Biochemist: The target is a DUF222 domain-containing protein from Actinophytocola sp.

Target sequence: MRKAFDLDTLPGGKHLAAVIEIATRIRRDHAHLLDEIAELEHAQTAQFAGYSSLPVLLAEVLHIARNDATRMVSQSELVAETVTPIGYTAPAKLPKVREALHEGALDAKHVDAIAKVVKEVPNWARYEHRDLVETTLTDTARVCSPQVVAKHGQTLLAHINTDETNPKLEDE

Starting minibinder: SSHLTKEERKAIIKDLEAILKVINAKARKVRSKIGAVKKEVAKNGGETPEQSKALSDLNAELAALEDEMVAIFHGIFANM

Modelled complex:
């Protein structure tokens, strides 16, 4: 989707513009949904409603598969702000992803692709490289599919893993 | 350019990787300086105005180096 075209002259361009606008609105609403899910987790709403977990509650009330509910809760834990035990709001675990998601720039699958790569940054590479990875892949995700993000993520990991203590990077 | 051969793109990636190594080395030095200041602050029970300014300057330098790294990776992606 990086090619430029004139929507005013493209046959069907009015409908393409509407698709982009509606998809952007859906993505922003999804970001807000994840924030509300995080609030449910903080409030322990599932437990007070008599459910064993938040994914079980969400699957029941939204009429979705348990796996989909679990994925939504996991995504909310990554991109929503959290309330600390002393009442302050802590920043999201993936704050760059959160920002892009609330702009309507990302699909939900971008969250999963970026999170997977961030998790795979080795502990010996210091936490600063996790911020670099997130920033770089979030920029990619604004203009590329989740599959391309994953591919670029593996390239980033390969460069991070150039330390001599990692034999997987030995050139042979 | 869209007219670059595969070999030319590989050479560009190699040059970008060399630049990335230099930037990484600079970032490691800046992170070490930040760590040293924070260790001294913790032992003394607070930041002096001089320490606060030093940390602000070092964090700005680190942020600039990290921005350069992002640009380098996007250059690598474009030539992959």
């Amino acid at each position: 989707m990086r090619k430029a075209f004139d929507l005013d002259t493209l046959p069907g361009g009015k409908h393409l513009a509407a698709v982009i606008e509606i998809a952007t609105r859906i993505r922003r609403d999804h970001a807000h949904l994840l924030d509300e899910i995080a609030e449910l987790e903080h409030a322990q709403t599932a437990q007070f409603a008599g459910y064993s977990s938040l994914p079980v509650l969400l699957a029941e009330v939204l009429h979705i598969a348990r796996n989909d509910a679990t994925r939504m809760v996991s995504q909310s834990e990554l991109v929503a702000e959290t309330v600390t035990p002393i009442g302050y709001t802590a920043p999201a675990k993936l704050p760059k992803v959160r920002e892009a998601l609330h702009e309507g720039a990302l699909d939900a699958k971008h969250v999963d692709a970026i999170a997977k790569v961030v998790k795979e940054v080795p502990n010996w590479a210091r936490y600063e490289h996790r911020d670099l990875v997130e920033t770089t892949l979030t920029d990619t995700a604004r203009v590329c599919s989740p599959q391309v993000v994953a591919k670029h993520g593996q390239t980033l990991l390969a460069h991070i893993n150039t330390d001599e203590t990692n034999p997987k990077l030995e050139d042979e | 350019s869209s007219h670059l051969t595969k070999e030319e793109r590989k050479a560009i990636i190699k040059d970008l990787e060399a630049i990335l190594k230099v930037i990484n080395a600079k970032a490691r030095k800046v992170r070490s300086k930040i760590g040293a200041v924070k260790k001294e602050v913790a032992k003394n029970g607070g930041e002096t105005p001089e320490q606060s300014k030093a940390l602000s300057d070092l964090n700005a330098e680190l942020a600039a180096l990290e921005d350069e790294m992002v640009a380098i990776f996007h250059g690598i992606f474009a030539n992959m």

Structural biologist: All structures and binding effects here are model predictions, so experiments might show otherwise.

Biochemist: The first trial changes the binder with R28E and M80F. What happens?

Structural biologist: Arg28, in the binder's first helix, has no stable target contact, while Met80, at its tail, rests on target Thr155. The pair is strongly disfavored by the calculation. No reliable binding arrangement emerges, so neither change can be singled out.

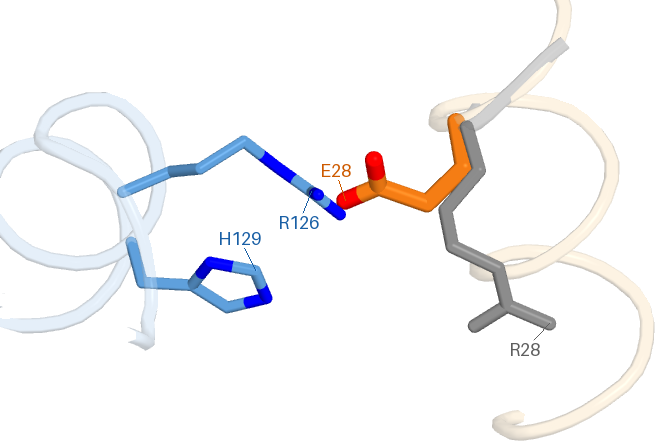
R28E overlaid on the earlier pose near target Arg126 and His129, with the old side chain gray, the new one orange and target residues blue. Dashes in these pictures mark polar contacts in a single prediction; some don't hold up in repeat predictions, and the text doesn't count them.

Biochemist: What about I76R with F77D?

Structural biologist: Both sit in the binder's second helix. Ile76 touches target His159, and Phe77 nestles among target Thr136, His152, Thr155 and Leu156. The changes are predicted to diminish binding greatly. The binder's placement becomes uncertain, plausibly because burying charges in place of these nonpolar groups is costly.

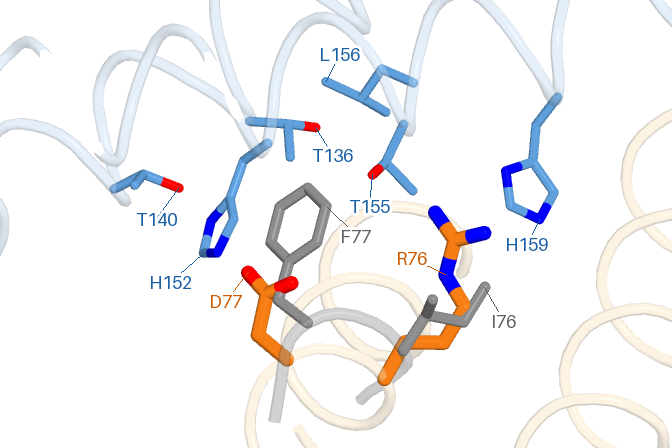
F77D and I76R overlaid on the earlier pose near target Thr136, His152, Leu156 and His159.

Biochemist: And N44G with Q51N?

Structural biologist: Binder Asn44 and Gln51, in the first and second helices respectively, make no consistent contact with the target. This variant scores below the running best, with no dependable pose. Contacts don't explain that, though glycine can destabilize a helix.

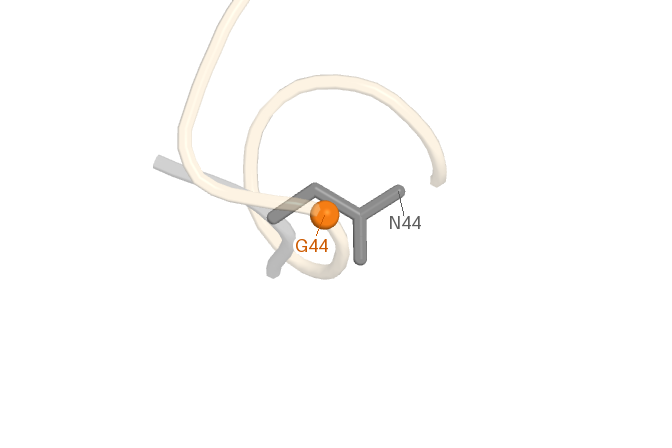
N44G overlaid on the earlier pose, with no target residue close enough to draw.

Biochemist: How does R28E fare alongside H74R?

Structural biologist: Unlike the unengaged Arg28, binder His74 lies against target Thr136 and hydrogen-bonds to Asp139. The result is a far poorer predicted binder that cannot be placed reliably. Arginine could pair with aspartate in principle, but may be too long here, and R28E may also contribute.

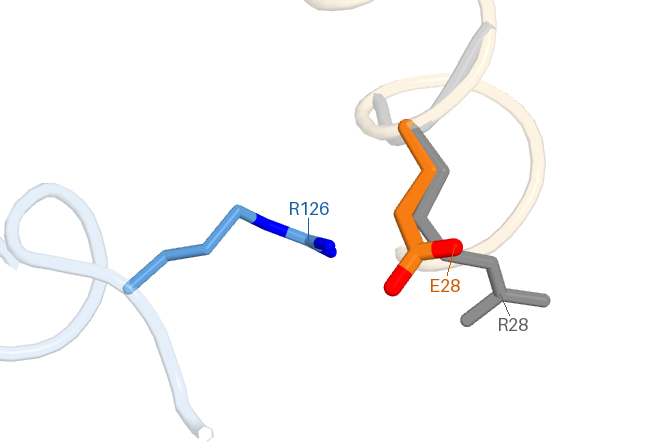
R28E overlaid on the earlier pose near target Arg126.

Biochemist: Suppose F73Y accompanies M80F?

Structural biologist: Binder Phe73 sits against target Leu132, Leu156 and His159, and Met80 against target Thr155. Predicted binding is about unchanged, so the starting design stays. Tyr73 keeps target Leu156 and His159 but loses Leu132, Phe80 adds target His152, and binder Arg28 reaches target Thr165. The gains and losses may cancel.

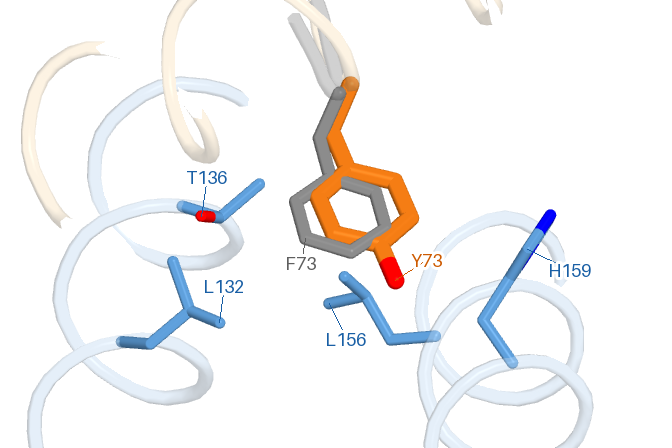
F73Y among target Leu132, Thr136, Leu156 and His159.

Biochemist: What comes of R28L and E66L?

Structural biologist: Binder Arg28 has no regular partner, and Glu66, in the second helix, only grazes target Glu128 and Leu132. The two leucines are expected to reduce affinity. With no trustworthy pose, the cause is unclear, though both may leave greasy surface exposed in polar surroundings.

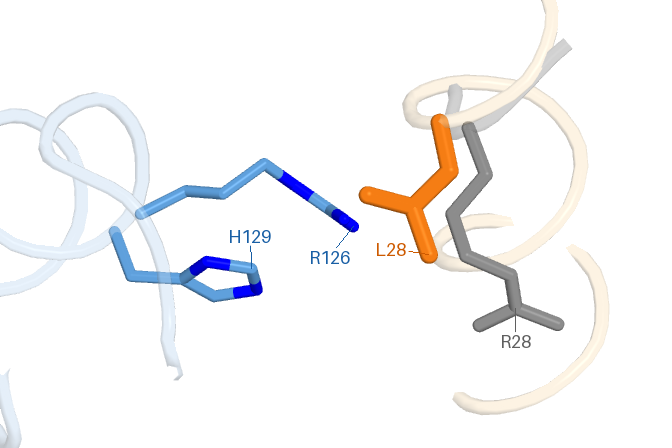
R28L overlaid on the earlier pose near target Arg126 and His129.

Biochemist: And E66Q with F77Y?

Structural biologist: These alter the binder's lightly engaged Glu66 and the ring lodged by target His152 and Leu156. The variant scores far below the running best, and its position on the target is unresolved. Tyrosine's hydroxyl may not fit where phenylalanine does, but this trial cannot separate the changes.

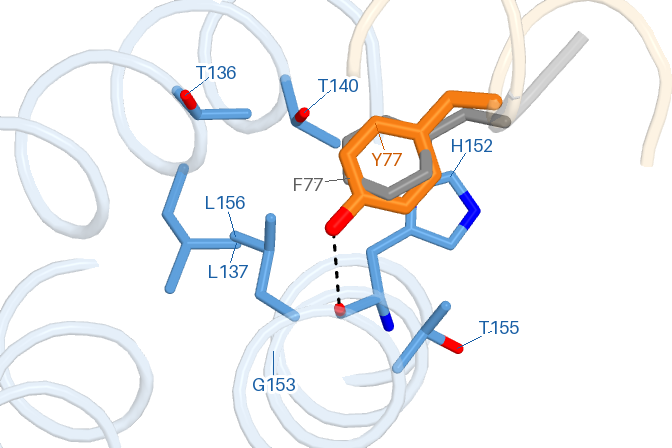
F77Y among target Thr136, Thr140, His152, Thr155 and Leu156.

Biochemist: What do M69E and H74Q do?

Structural biologist: In the binder's second helix, Met69 covers target Leu132, and His74 bonds to target Asp139. The calculation heavily disfavors this pair and settles on no clear complex. Glutamate may be repelled by the target's acidic Glu128 and Asp131, while glutamine may not reproduce the histidine ring's fit.

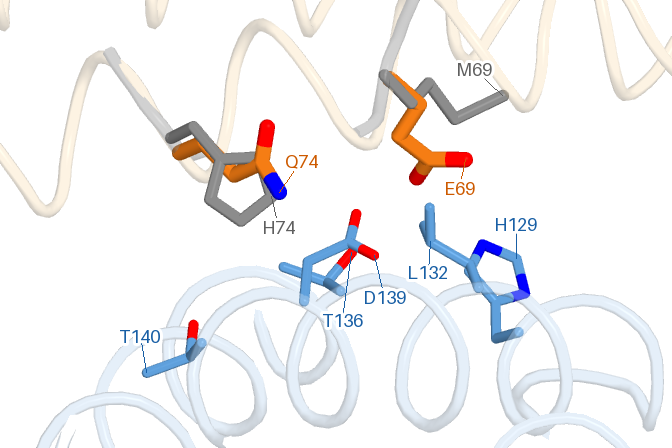
H74Q and M69E overlaid on the earlier pose near target Leu132, Thr136 and Asp139.

Biochemist: How about L20K with R28E?

Structural biologist: Leu20, in the binder's first helix, leans on target His159, while Arg28 lacks a steady partner. A large drop in affinity is expected, and no convincing pose appears. Lysine may replace leucine's nonpolar packing poorly. R28E recurs in poor variants too, though never alone.

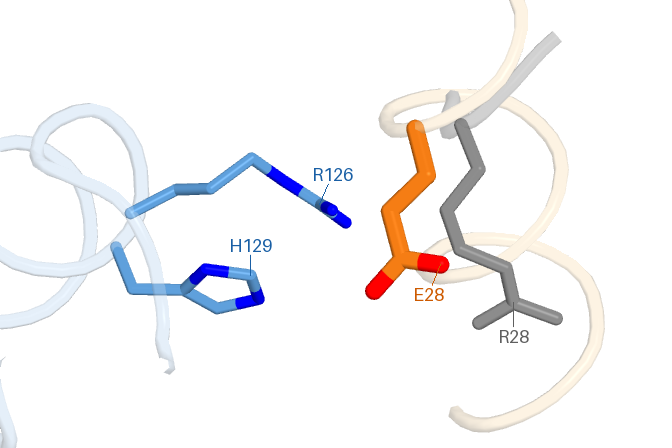
R28E overlaid on the earlier pose beside target Arg126 and His129.

Biochemist: What if E66Q is paired with M80Q?

Structural biologist: Binder Glu66 skims target Glu128 and Leu132, and Met80 lies on target Thr155. This pair is predicted to boost binding greatly and becomes the running best. Gln80 now hydrogen-bonds to Thr155, while Gln66 brushes target Asp131 and Leu132. A polar partner for threonine's hydroxyl could help, as could removing a negative charge beside an acidic surface. Finding E66Q here also suggests that F77Y was the earlier liability.

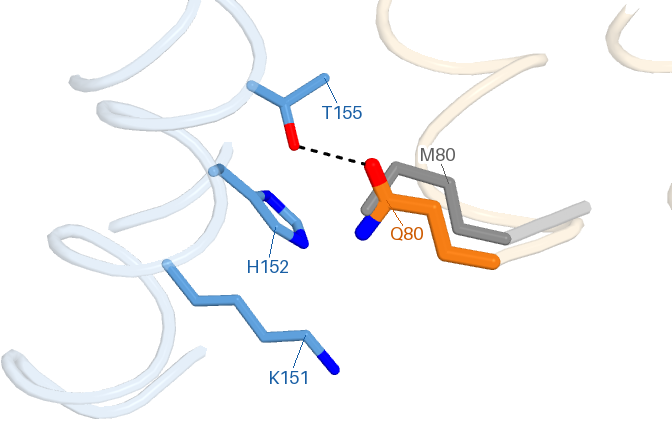
M80Q beside target Lys151, His152 and Thr155.

Biochemist: With those glutamines carried forward, what do K39R and M69K do?

Structural biologist: Lys39, in the binder's first helix, has no lasting target contact, and Met69 rests on target Leu132. The variant is a better predicted binder, so both changes stay. Arg39 remains unengaged, and Lys69 still lies against Leu132. Lysine's hydrocarbon stem may stand in for methionine while its positive tip suits the acidic neighborhood, which would fit the opposite result with M69E. A contribution from K39R remains possible.

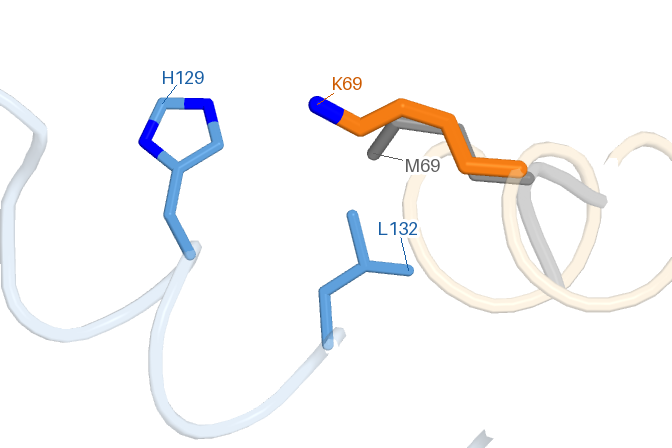
M69K beside target His129 and Leu132.

Biochemist: What follows from V70S and F77M?

Structural biologist: Binder Val70 touches target Thr135, and Phe77 fills the site between target Thr136, His152, Thr155 and Leu156. These changes score far below the running best, leaving the complex ill defined. Serine offers less nonpolar surface, and flexible methionine lacks a flat ring, so either could loosen the fit.

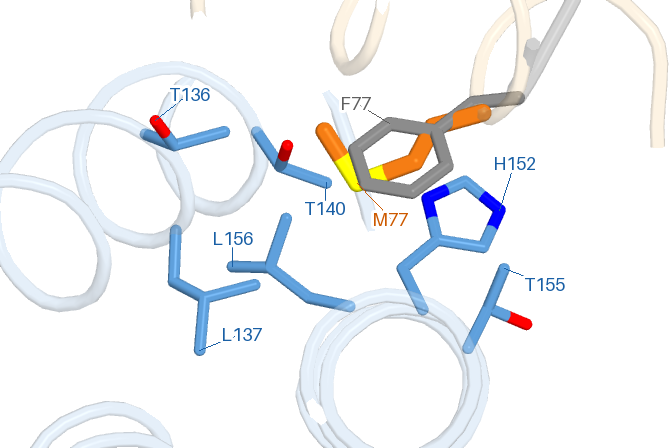
F77M among target Thr136, His152, Thr155 and Leu156.

Biochemist: And K29V with L62K?

Structural biologist: Lys29, in the binder's first helix, has no stable partner, and Leu62, in the second, scarcely reaches target Glu128. The calculation favors the pair, and both join the running best. Lys62 packs against Glu128 and forms a salt bridge with it, while binder Arg31 gains contact with target Arg126. Val29 stays unengaged, so charge pairing is the likelier explanation, though it isn't isolated.

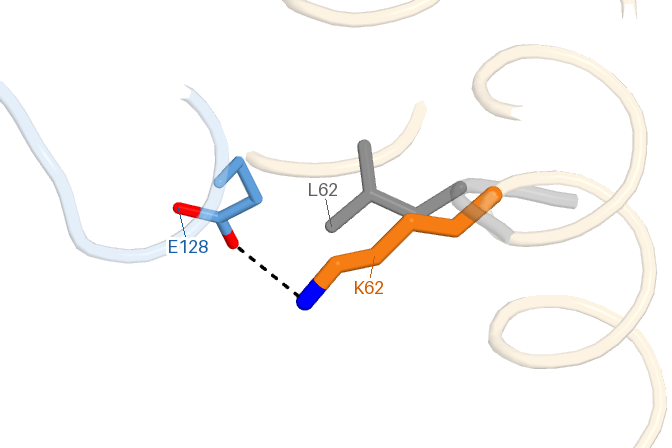
L62K beside target Glu128.

Biochemist: How do L20A and F73L compare?

Structural biologist: Binder Leu20 and Phe73 both touch target His159, and Phe73 also meets target Leu132 and Leu156. The changes are predicted to diminish binding sharply. Ala20 loses its contact and the binder shifts, although Leu73 keeps the ring's partners and adds target Thr136. Binder Glu17 gains packing on His159, and Lys69 a salt bridge to target Asp163. But binder Arg31 leaves target Arg126, and Gln66 loses a hydrogen bond it has in the running best, to the backbone of target Glu128. The smaller side chains may seat the helices less well despite the new contacts.

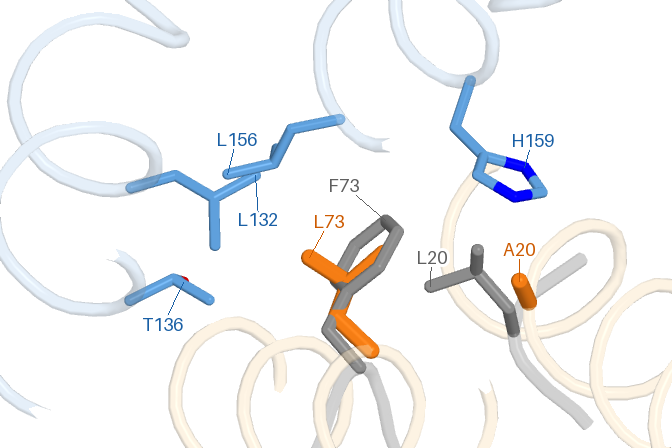
F73L and L20A near target Leu132, Thr136, Leu156 and His159.

Biochemist: What about L20I with Q66M?

Structural biologist: Binder Leu20 meets target His159, while Gln66 hydrogen-bonds to target Asp131 and the Glu128 backbone. This is a much poorer predicted binder, without a credible pose. Methionine cannot replace those amide hydrogen bonds, and isoleucine branches closer to the backbone than leucine, which may spoil the packing.

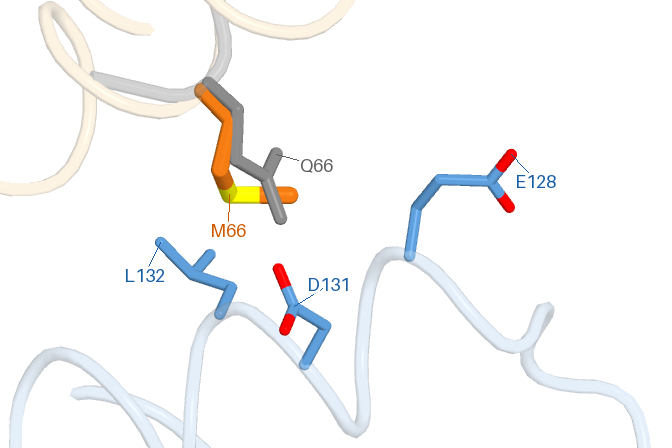
Q66M overlaid on the earlier pose near target Glu128, Asp131 and Leu132.

Biochemist: And R31Y with F77Q?

Structural biologist: Arg31, in the binder's first helix, lies against target Arg126 despite their like charges, and Phe77 occupies its site by target Leu156. The pair is expected to reduce affinity substantially. Tyr31 only grazes target Glu128. Gln77 hydrogen-bonds to target Thr140 and keeps His152, but loses Thr136, Thr155 and Leu156. The new bond probably cannot repay the lost ring packing.

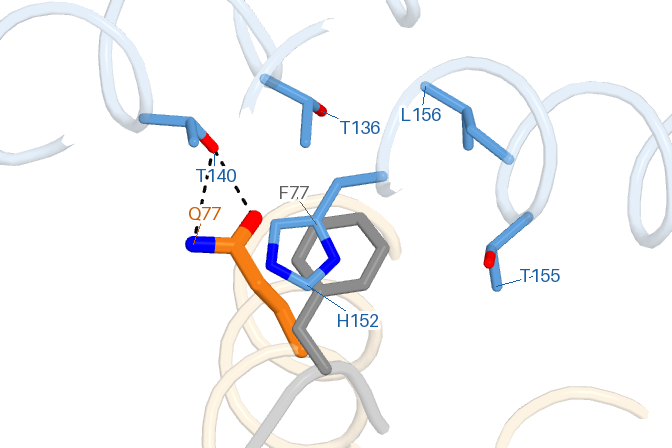
F77Q among target Thr136, Thr140, His152, Thr155 and Leu156.

Biochemist: What happens with F73Y and F77S?

Structural biologist: The binder's two rings share target Leu156 and together span the surface from Leu132 to His152. Replacing them is strongly disfavored by the calculation, and no secure placement is found. Since F73Y is tolerated alongside M80F, the likelier cause is the small, polar serine leaving Phe77's site unfilled.

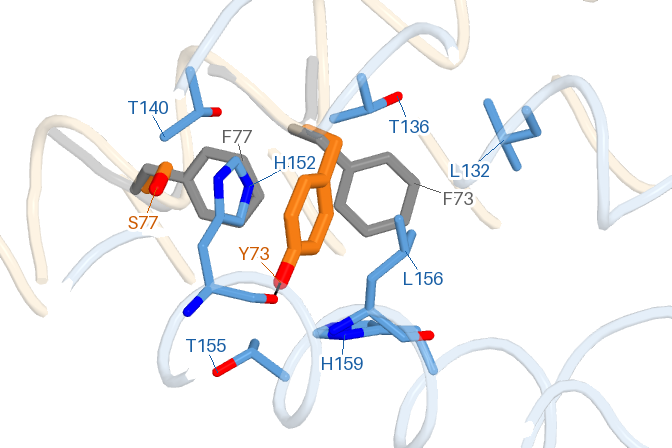
F73Y and F77S near target Leu132, Thr136, His152, Leu156 and His159.

Biochemist: Which design is best overall?

Structural biologist: The one carrying K29V, K39R, L62K, E66Q, M69K and M80Q. It scores far above the start, with a confidently predicted interface.

Its sequence is: SSHLTKEERKAIIKDLEAILKVINAKARVVRSKIGAVKREVAKNGGETPEQSKALSDLNAEKAALQDEKVAIFHGIFANQ

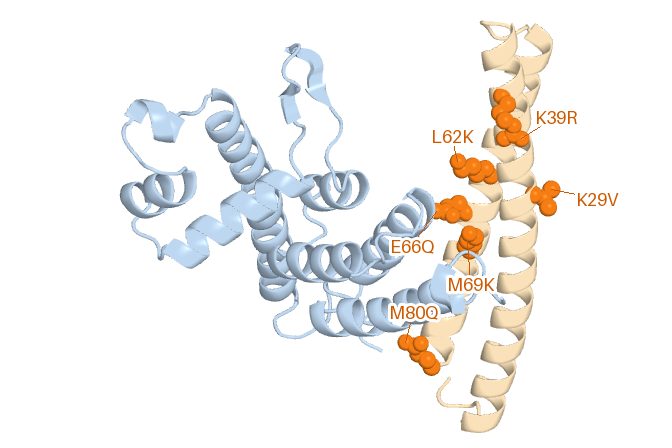
The final complex, with the target pale blue, the binder pale orange and side chains that differ from the start as orange spheres.

Biochemist: So what does this target want from a binder?

Structural biologist: The predictions favor a nonpolar center, with binder Phe73 and Phe77 against target Leu132, Leu156 and the neighboring histidines and threonines. Binder Leu20 on target His159 and Val70 on target Thr135 flank it. Around that center they favor hydrogen bonds from binder to target: Glu17 to His159, Gln66 to Glu128 and Asp131, His74 to Asp139, and Gln80 to Thr155.

Positive side chains appear to suit the acidic edges. Binder Lys62 pairs with target Glu128, Lys69 lies over target Leu132, and in the final model Arg28 forms a salt bridge with target Glu164.

The predictions argue against acids at binder positions 28, 66 and 69, against nonpolar residues at 66, and against replacing Leu20, His74 or especially Phe77, where every substitute tried comes with a large predicted loss. Because the changes all come in pairs, each single-position preference remains an inference.